# Nanobody variants against a ribosomal subunit interface protein

The target is a ribosomal subunit interface protein from Bacteroidota.

Target sequence: MQIYIHSVRFDAEKKLINFINKKMEKLIKFDDELISSDVFLRIENSTDKSNKLVEVKINSGFKELFASKKRETFEEAVDNVQEILIRLVKKNKQKKRST

Starting nanobody, numbered sequentially along the chain: EVQLVESGGGVVQPGGSLRLSCAASGFTFSDYNMHWVRQAPGKGPEWVSSINYYGGFTLYADSVKGRFTISRDNSKNTLYLQMNSLRPEDTALYYCARTPAEGGFIVYDGDSFDYSSQGTLVTVSS

Predicted structure:
């Protein structure tokens, strides 16, 4: 699966990029036909400490998947998005098999 | 009470344009991603377009890319769909739907929508 990481208006640290790559690659365990992932990292302008937004689009070759979370750190948001995406990947694969 | 009310449907000739509106009330509009879905006569629902809660991220079905534009105005609690270069195959009931800003959904999967509007009819015919 190809993984594209987009840091909007800031430069993401290499450690964060490596963390995201590892988390997104794990999705292949649940569907090895996944094509690509676009990961969007954004810091929202707010006084709230939970201002690290992660949005992920998955091209599965069947239906597209989308998940997003906003947390105090990008790593926490990525972890939560991964949990959501694992459930969606499983559900989407079941639908693909039944069509 | 949560409400989504569409307007702007009607009859138009091929190549024409329409702008659909979806007015939201009874909830915090800016907490939701918004979607346009259509259902042609005798067919199942077809996802058309999505926009995230702040309007910075848009998605389109391949069948409408380059012709349709989704937008939102959070100050007016309104979702829009600008439809240009309309074709007879665009004839359908168009409705809007929402998903929570945080969370996830499968594109083309109505099970992800927690509320959907009733719909407005668009007819493209010569």
């Amino acid at each position: 699966m190809q993984i594209y990481i987009h840091s909007v208006r800031f430069d993401a640290e290499k450690k964060l990029i490596n963390f995201i790559n590892k988390k997104m690659e794990k999705l292949i365990k649940f569907d090895d036909e996944l094509i690509s992932s676009d990961v969007f990292l954004r810091i929202e302008n707010s006084t709230d400490k939970s201002n690290k937004l992660v949005e992920v689009k998955i091209n599965s070759g069947f239906k597209e998947l989308f998940a997003s979370k906003k947390r105090e750190t990008f790593e926490e948001a990525v972890d939560n998005v991964q949990e959501i995406l694992i459930r969606l990947v499983k559900k989407n694969k079941q639908k693909k098999r039944s069509t | 009470e949560v409400q989504l009310v569409e307007s702007g449907g009607g009859v138009v000739q091929p190549g024409g344009s329409l702008r659909l509106s979806c007015a939201a009330s009874g909830f915090t509009f800016s907490d939701y991603n918004m979607h346009w879905v259509r259902q042609a006569p005798g067919k199942g629902p077809e996802w058309v377009s999505s926009i995230n809660y702040y309007g910075g991220f848009t998605l389109y079905a391949d069948s409408v890319k380059g012709r349709f534009t989704i937008s939102r105005d959070n100050s007016k609690n309104t979702l829009y769909l600008q439809m240009n270069s309309l074709r007879p195959e665009d004839t359908a009931l168009y409705y809007c739907a929402r998903t929570p800003a945080e969370g996830g959904f499968i594109v083309y999967d109505g099970d992800s929508f927690d509320y959907s509007s009733q719909g407005t009819l668009v007819t493209v015919s010569s």

Every structure and outcome here is computed, and none has been checked by experiment.

## Trial 1: F57R

Binder Phe57 rests against the target's Phe40, Lys57 and Phe66. The outcome of F57R is a predicted loss of binding, so the starting design remains the reference. The model cannot place the variant reliably. Arginine may be unwelcome because it brings positive charge close to the target's Lys57.

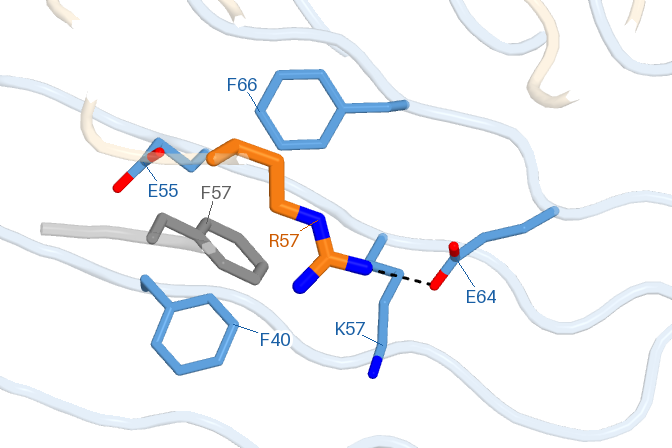
F57R, with the old side chain gray, the new one orange, and target residues including Phe40, Lys57 and Phe66 blue. Dashes in these pictures mark polar contacts in a single prediction; the text follows the consensus of the predictions, so the two can differ.

## Trial 2: I106F

Binder Ile106 lies among the target's Lys63 and Leu65 and its helical residues Leu88, Lys91 and Asn92. For I106F, the model expects binding to fall. No trustworthy complex emerges, and isoleucine stays. A rigid aromatic ring is perhaps too bulky for this space between strand and helix.

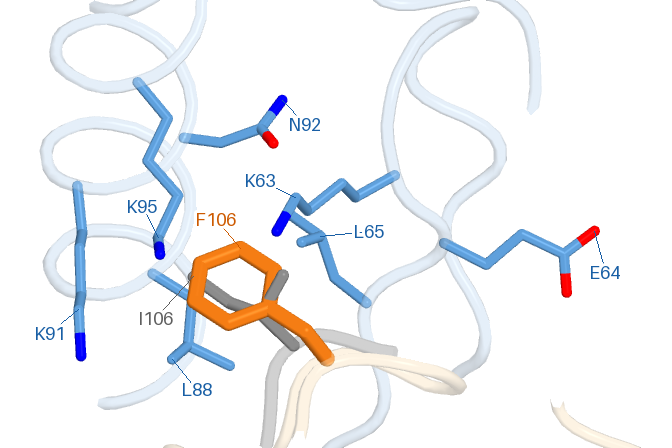
I106F among target Leu65, Leu88, Lys91 and Asn92.

## Trial 3: I106S

The same isoleucine, wedged beside target Leu65 and Leu88, becomes a small polar serine. If I106S is applied, predicted binding stays about flat, and the reference is unchanged. Ser106 only grazes its surroundings, while binder Tyr108 gains contact with target Phe62 and Lys95. Filling this space seems dispensable, possibly because neighbors compensate.

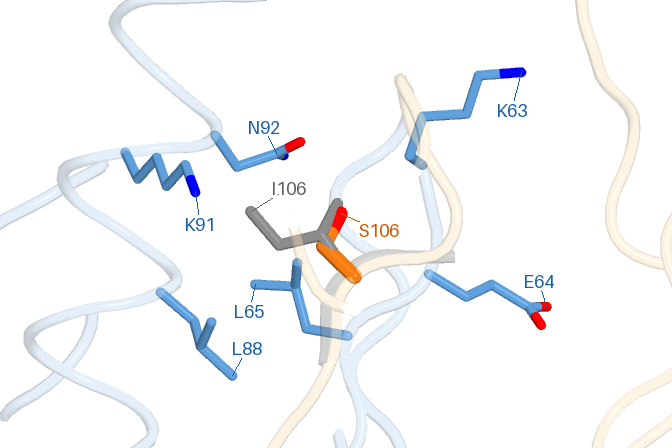
I106S with target Lys63, Leu65, Leu88 and Asn92.

## Trial 4: Y108L

Binder Tyr108 leans on Lys63 in a target loop. The computed outcome of Y108L is no real change in binding, and the reference keeps tyrosine. Leu108 hydrogen-bonds to Lys63 through its backbone, suggesting that the aromatic ring offers little that cannot be replaced.

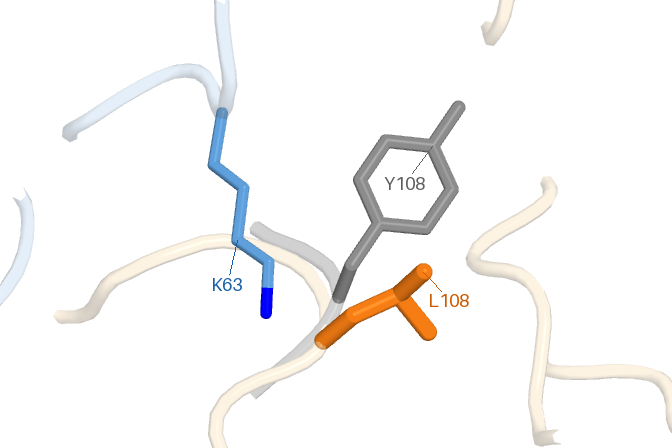
Y108L beside target Lys63.

## Trial 5: V107T

Binder Val107 sits against the target's strand residue Glu64, their backbones hydrogen-bonded. For V107T, the model expects binding to rise, and this variant becomes the reference. Threonine preserves those contacts and adds a hydrogen bond to the Glu64 backbone. It probably helps by supplying a hydroxyl while keeping valine's compact, branched shape.

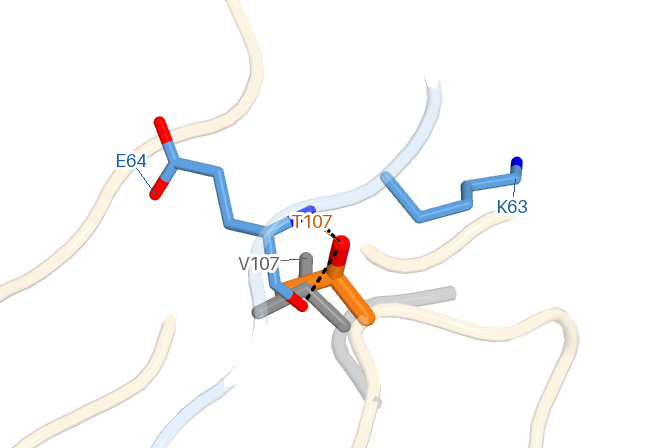
V107T beside target Lys63 and Glu64.

## Trial 6: E102G

Binder Glu102 forms a salt bridge with target Arg71, lies along Lys69 and Lys70, and hydrogen-bonds to the Lys70 backbone. With E102G applied, binding is predicted to go down, so glutamate stays. Glycine makes only a backbone hydrogen bond to Lys69, and binder Tyr53, Tyr54 and Ala101 also lose contacts. This basic stretch appears to favor an acidic partner.

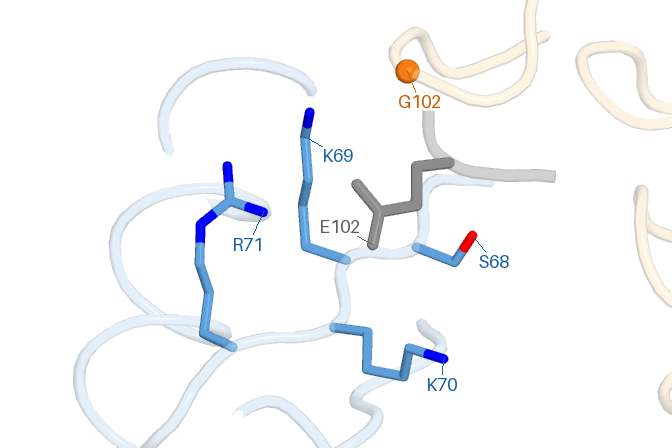
E102G with target Ser68, Lys69, Lys70 and Arg71.

## Trial 7: I106E

I106E puts an acid where binder Ile106 touches target Leu65, Leu88 and their polar neighbors. The outcome is a modelled loss of binding, and the change is dropped. Glu106 contacts target Lys91 and forms a salt bridge with Lys95, but leaves the leucines. Since serine is tolerated, the likely cost is placing a charge in a partly hydrophobic site.

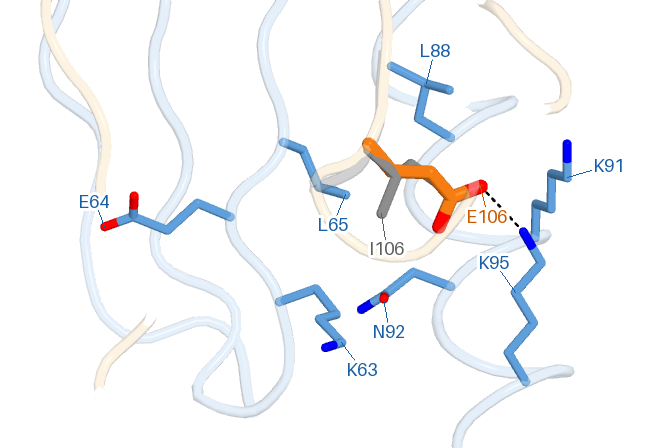
I106E with target Leu65, Leu88, Lys91 and Lys95.

## Trial 8: F105V

Binder Phe105 lies against target Phe66 and pairs with it backbone to backbone. For F105V, the model expects binding to fall sharply, and phenylalanine is retained. There is no dependable structure to inspect. The large ring may support the backbone pairing in a way that the shorter valine cannot.

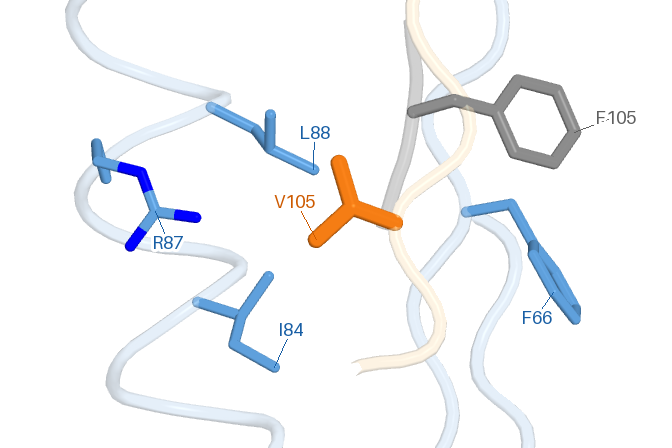
F105V with target Phe66, Ile84, Arg87 and Leu88.

## Trial 9: T107H

Binder Thr107 holds the backbone of target Glu64 through its own backbone and its hydroxyl. If T107H is applied, computed binding goes down, so threonine stays. Histidine keeps the backbone pairing and packing but lacks the side-chain hydrogen bond, and binder Glu102 loses its bond to target Lys70. A small hydroxyl-bearing residue seems better matched to this strand.

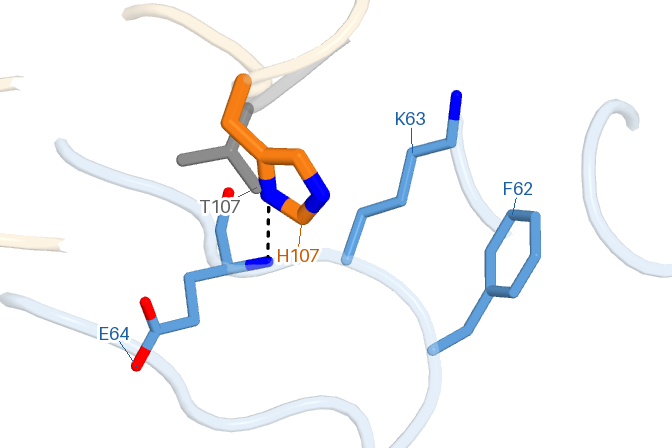
T107H beside target Phe62, Lys63 and Glu64.

## Trial 10: G104A

Binder Gly104 makes only glancing contact with target Phe66, Ala67, Ile84 and Leu88. The outcome of G104A is weaker predicted binding, and the reference stands. The alanine settles against Ala67, which does not explain the decline. The binder loop may need glycine's backbone freedom.

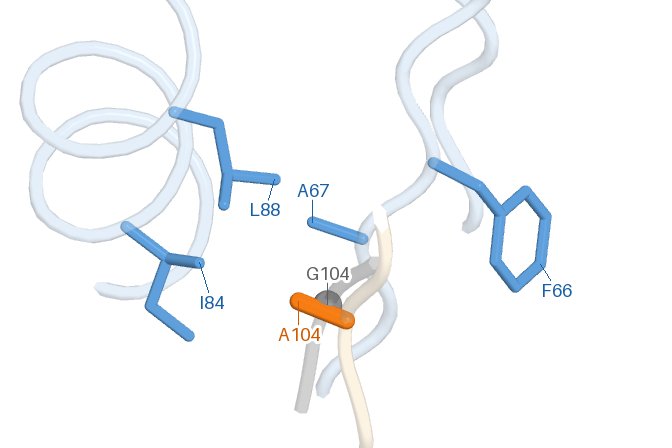
G104A among target Phe66, Ala67, Ile84 and Leu88.

## Trial 11: N52E

Binder Asn52 hydrogen-bonds to Glu55 on a target strand. For N52E, the model expects binding to drop, and asparagine is kept. Glu52 presses against target Glu55 and Phe66, bringing negative charges together, while binder Gly103 loses its backbone bond to target Ser68. Replacing a hydrogen-bond donor with a repelling acid is the probable cause.

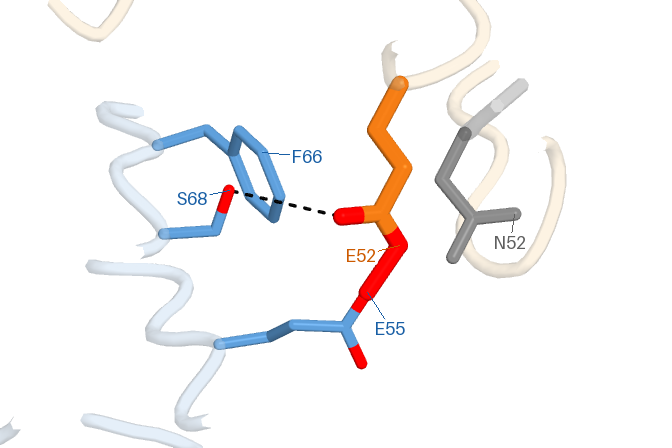
N52E with target Glu55, Phe66 and Ser68.

## Trial 12: N33I

Binder Asn33 just brushes target Phe66. If N33I is applied, predicted binding goes down steeply, so the change is set aside. The model finds no convincing arrangement for the pair, and so faint an original contact cannot account for the effect. Asparagine might instead help shape the binder's own loops.

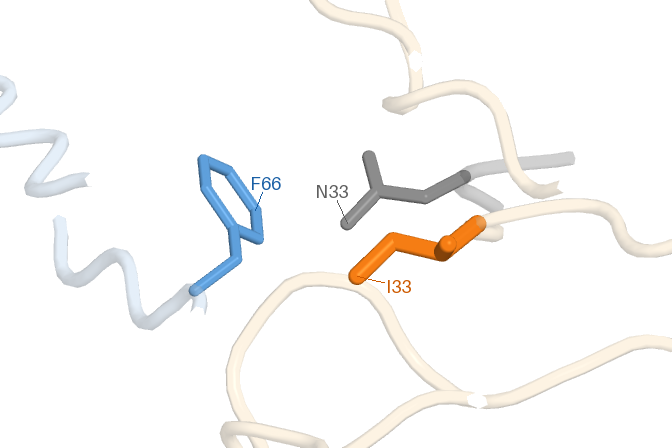
N33I near target Phe66.

## Trial 13: G103F

Binder Gly103 shares a backbone hydrogen bond with target Ser68. The expected outcome of G103F is a loss of binding, and glycine remains. That bond disappears, the ring only skims target Ile84 and Leu88, and binder Glu102 loses contacts with target Lys69 and Lys70. The added bulk plausibly pushes the loop off the strand.

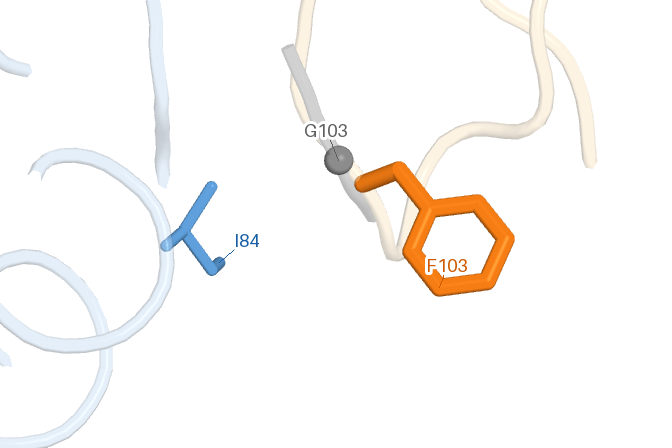
G103F near target Ile84, with the old binder superimposed on the new pose.

## Trial 14: A101P

The backbone of binder Ala101 hydrogen-bonds to target Ser68. For A101P, the model expects a large fall in binding, and the reference is kept. The variant's placement is too uncertain to read contacts from. Proline restricts the backbone and lacks an amide hydrogen, either of which could disturb the loop.

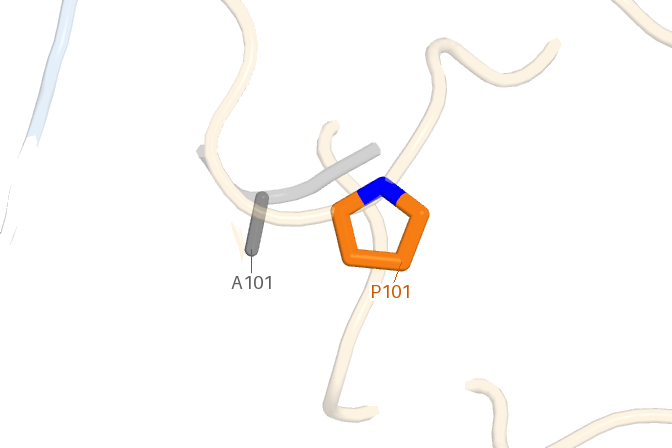
A101P superimposed on the earlier design's pose, with no target residue near enough to draw.

## Trial 15: F57Q

In the current reference, binder Phe57 touches target Phe40 and Phe66. If F57Q is applied, predicted binding goes up, and the reference now carries F57Q with V107T. Glutamine keeps both aromatic neighbors and also contacts the target's Lys57, forming a hydrogen bond. The backbone of binder Thr58 bonds to the same lysine, and binder Leu59 meets target Glu64, though the bond from binder Ala101 to target Ser68 is lost. A neutral amide probably suits this mixed surface because, unlike arginine, it can accept a hydrogen bond from lysine.

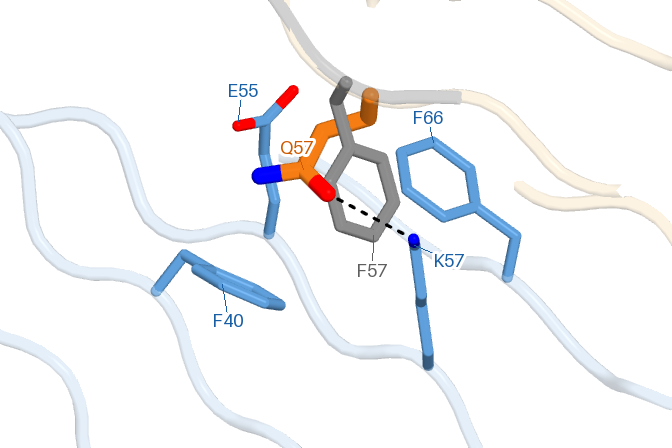
F57Q with target Phe40, Glu55, Lys57 and Phe66.

## Trial 16: T107H

T107H is now made alongside binder Gln57, in a reference where Thr107 still bonds to the backbone of target Glu64. The outcome is a large predicted loss of binding, and threonine stays. No reliable complex is available to show why the penalty exceeds that in trial 9, but Gln57 apparently cannot make up for replacing threonine.

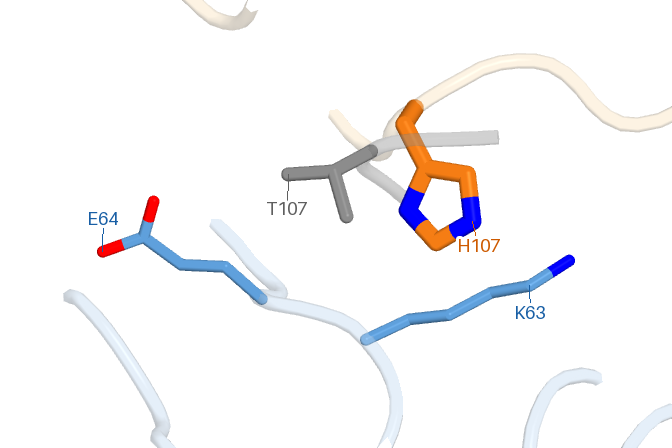
T107H beside target Lys63 and Glu64.

## Trial 17: Y108D

Binder Tyr108 now rests against target Lys63 and Lys95. For Y108D, the model expects binding to rise, and the change joins the reference. Aspartate stays against Lys63 and adds a salt bridge and a backbone hydrogen bond to it, while binder Asp109 gains packing against Lys95. Leucine also made the backbone bond, without benefit in the starting design, so charge is the likelier source of the gain.

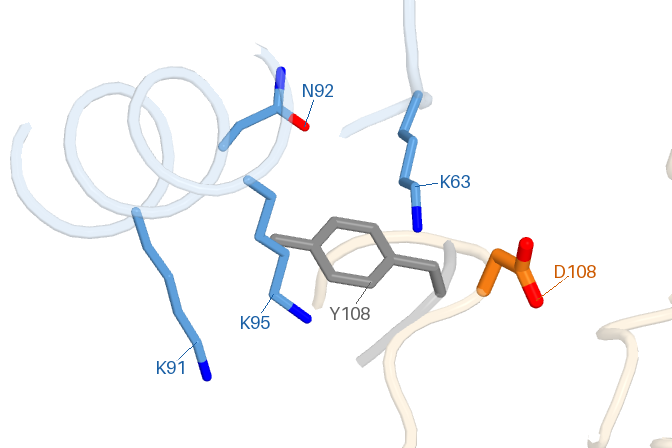
Y108D with target Lys63, Lys91, Asn92 and Lys95.

## Final design

The best design combines F57Q, V107T and Y108D. Its interface is modelled with confidence, and its predicted binding is far better than that of the start.

Final sequence: EVQLVESGGGVVQPGGSLRLSCAASGFTFSDYNMHWVRQAPGKGPEWVSSINYYGGQTLYADSVKGRFTISRDNSKNTLYLQMNSLRPEDTALYYCARTPAEGGFITDDGDSFDYSSQGTLVTVSS

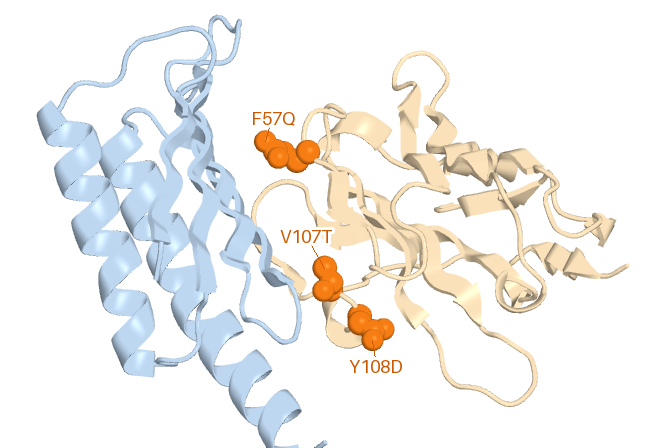
The whole final complex, with the target pale blue, the binder pale orange, and side chains that differ from the start as orange spheres.

## What this target wants from a binder

The predictions favor a binder loop that pairs with the target strand, joining the backbones of binder Gly103, Phe105 and Thr107 to target Ser68, Phe66 and Glu64. Among the residues tried, this loop does best with glycine at 103 and 104, an aromatic ring at 105 and a compact hydroxyl-bearing side chain at 107. Position 106 accepts isoleucine or serine, but fares worse with phenylalanine or glutamate.

Acids are favored at both ends of this segment. Binder Glu102 meets target Arg71, and binder Asp108 meets target Lys63. Binder Asp109 and Asp111 also form salt bridges to lysines on the target helix, though neither was varied. Across the target's sheet, neutral amides are preferred, with binder Asn52 facing target Glu55 and binder Gln57 facing target Lys57.

The predictions argue against like charges at those two binder positions, added bulk at 103 or 104, histidine at 107, proline at 101 and isoleucine at 33, even where the original residue makes little direct contact.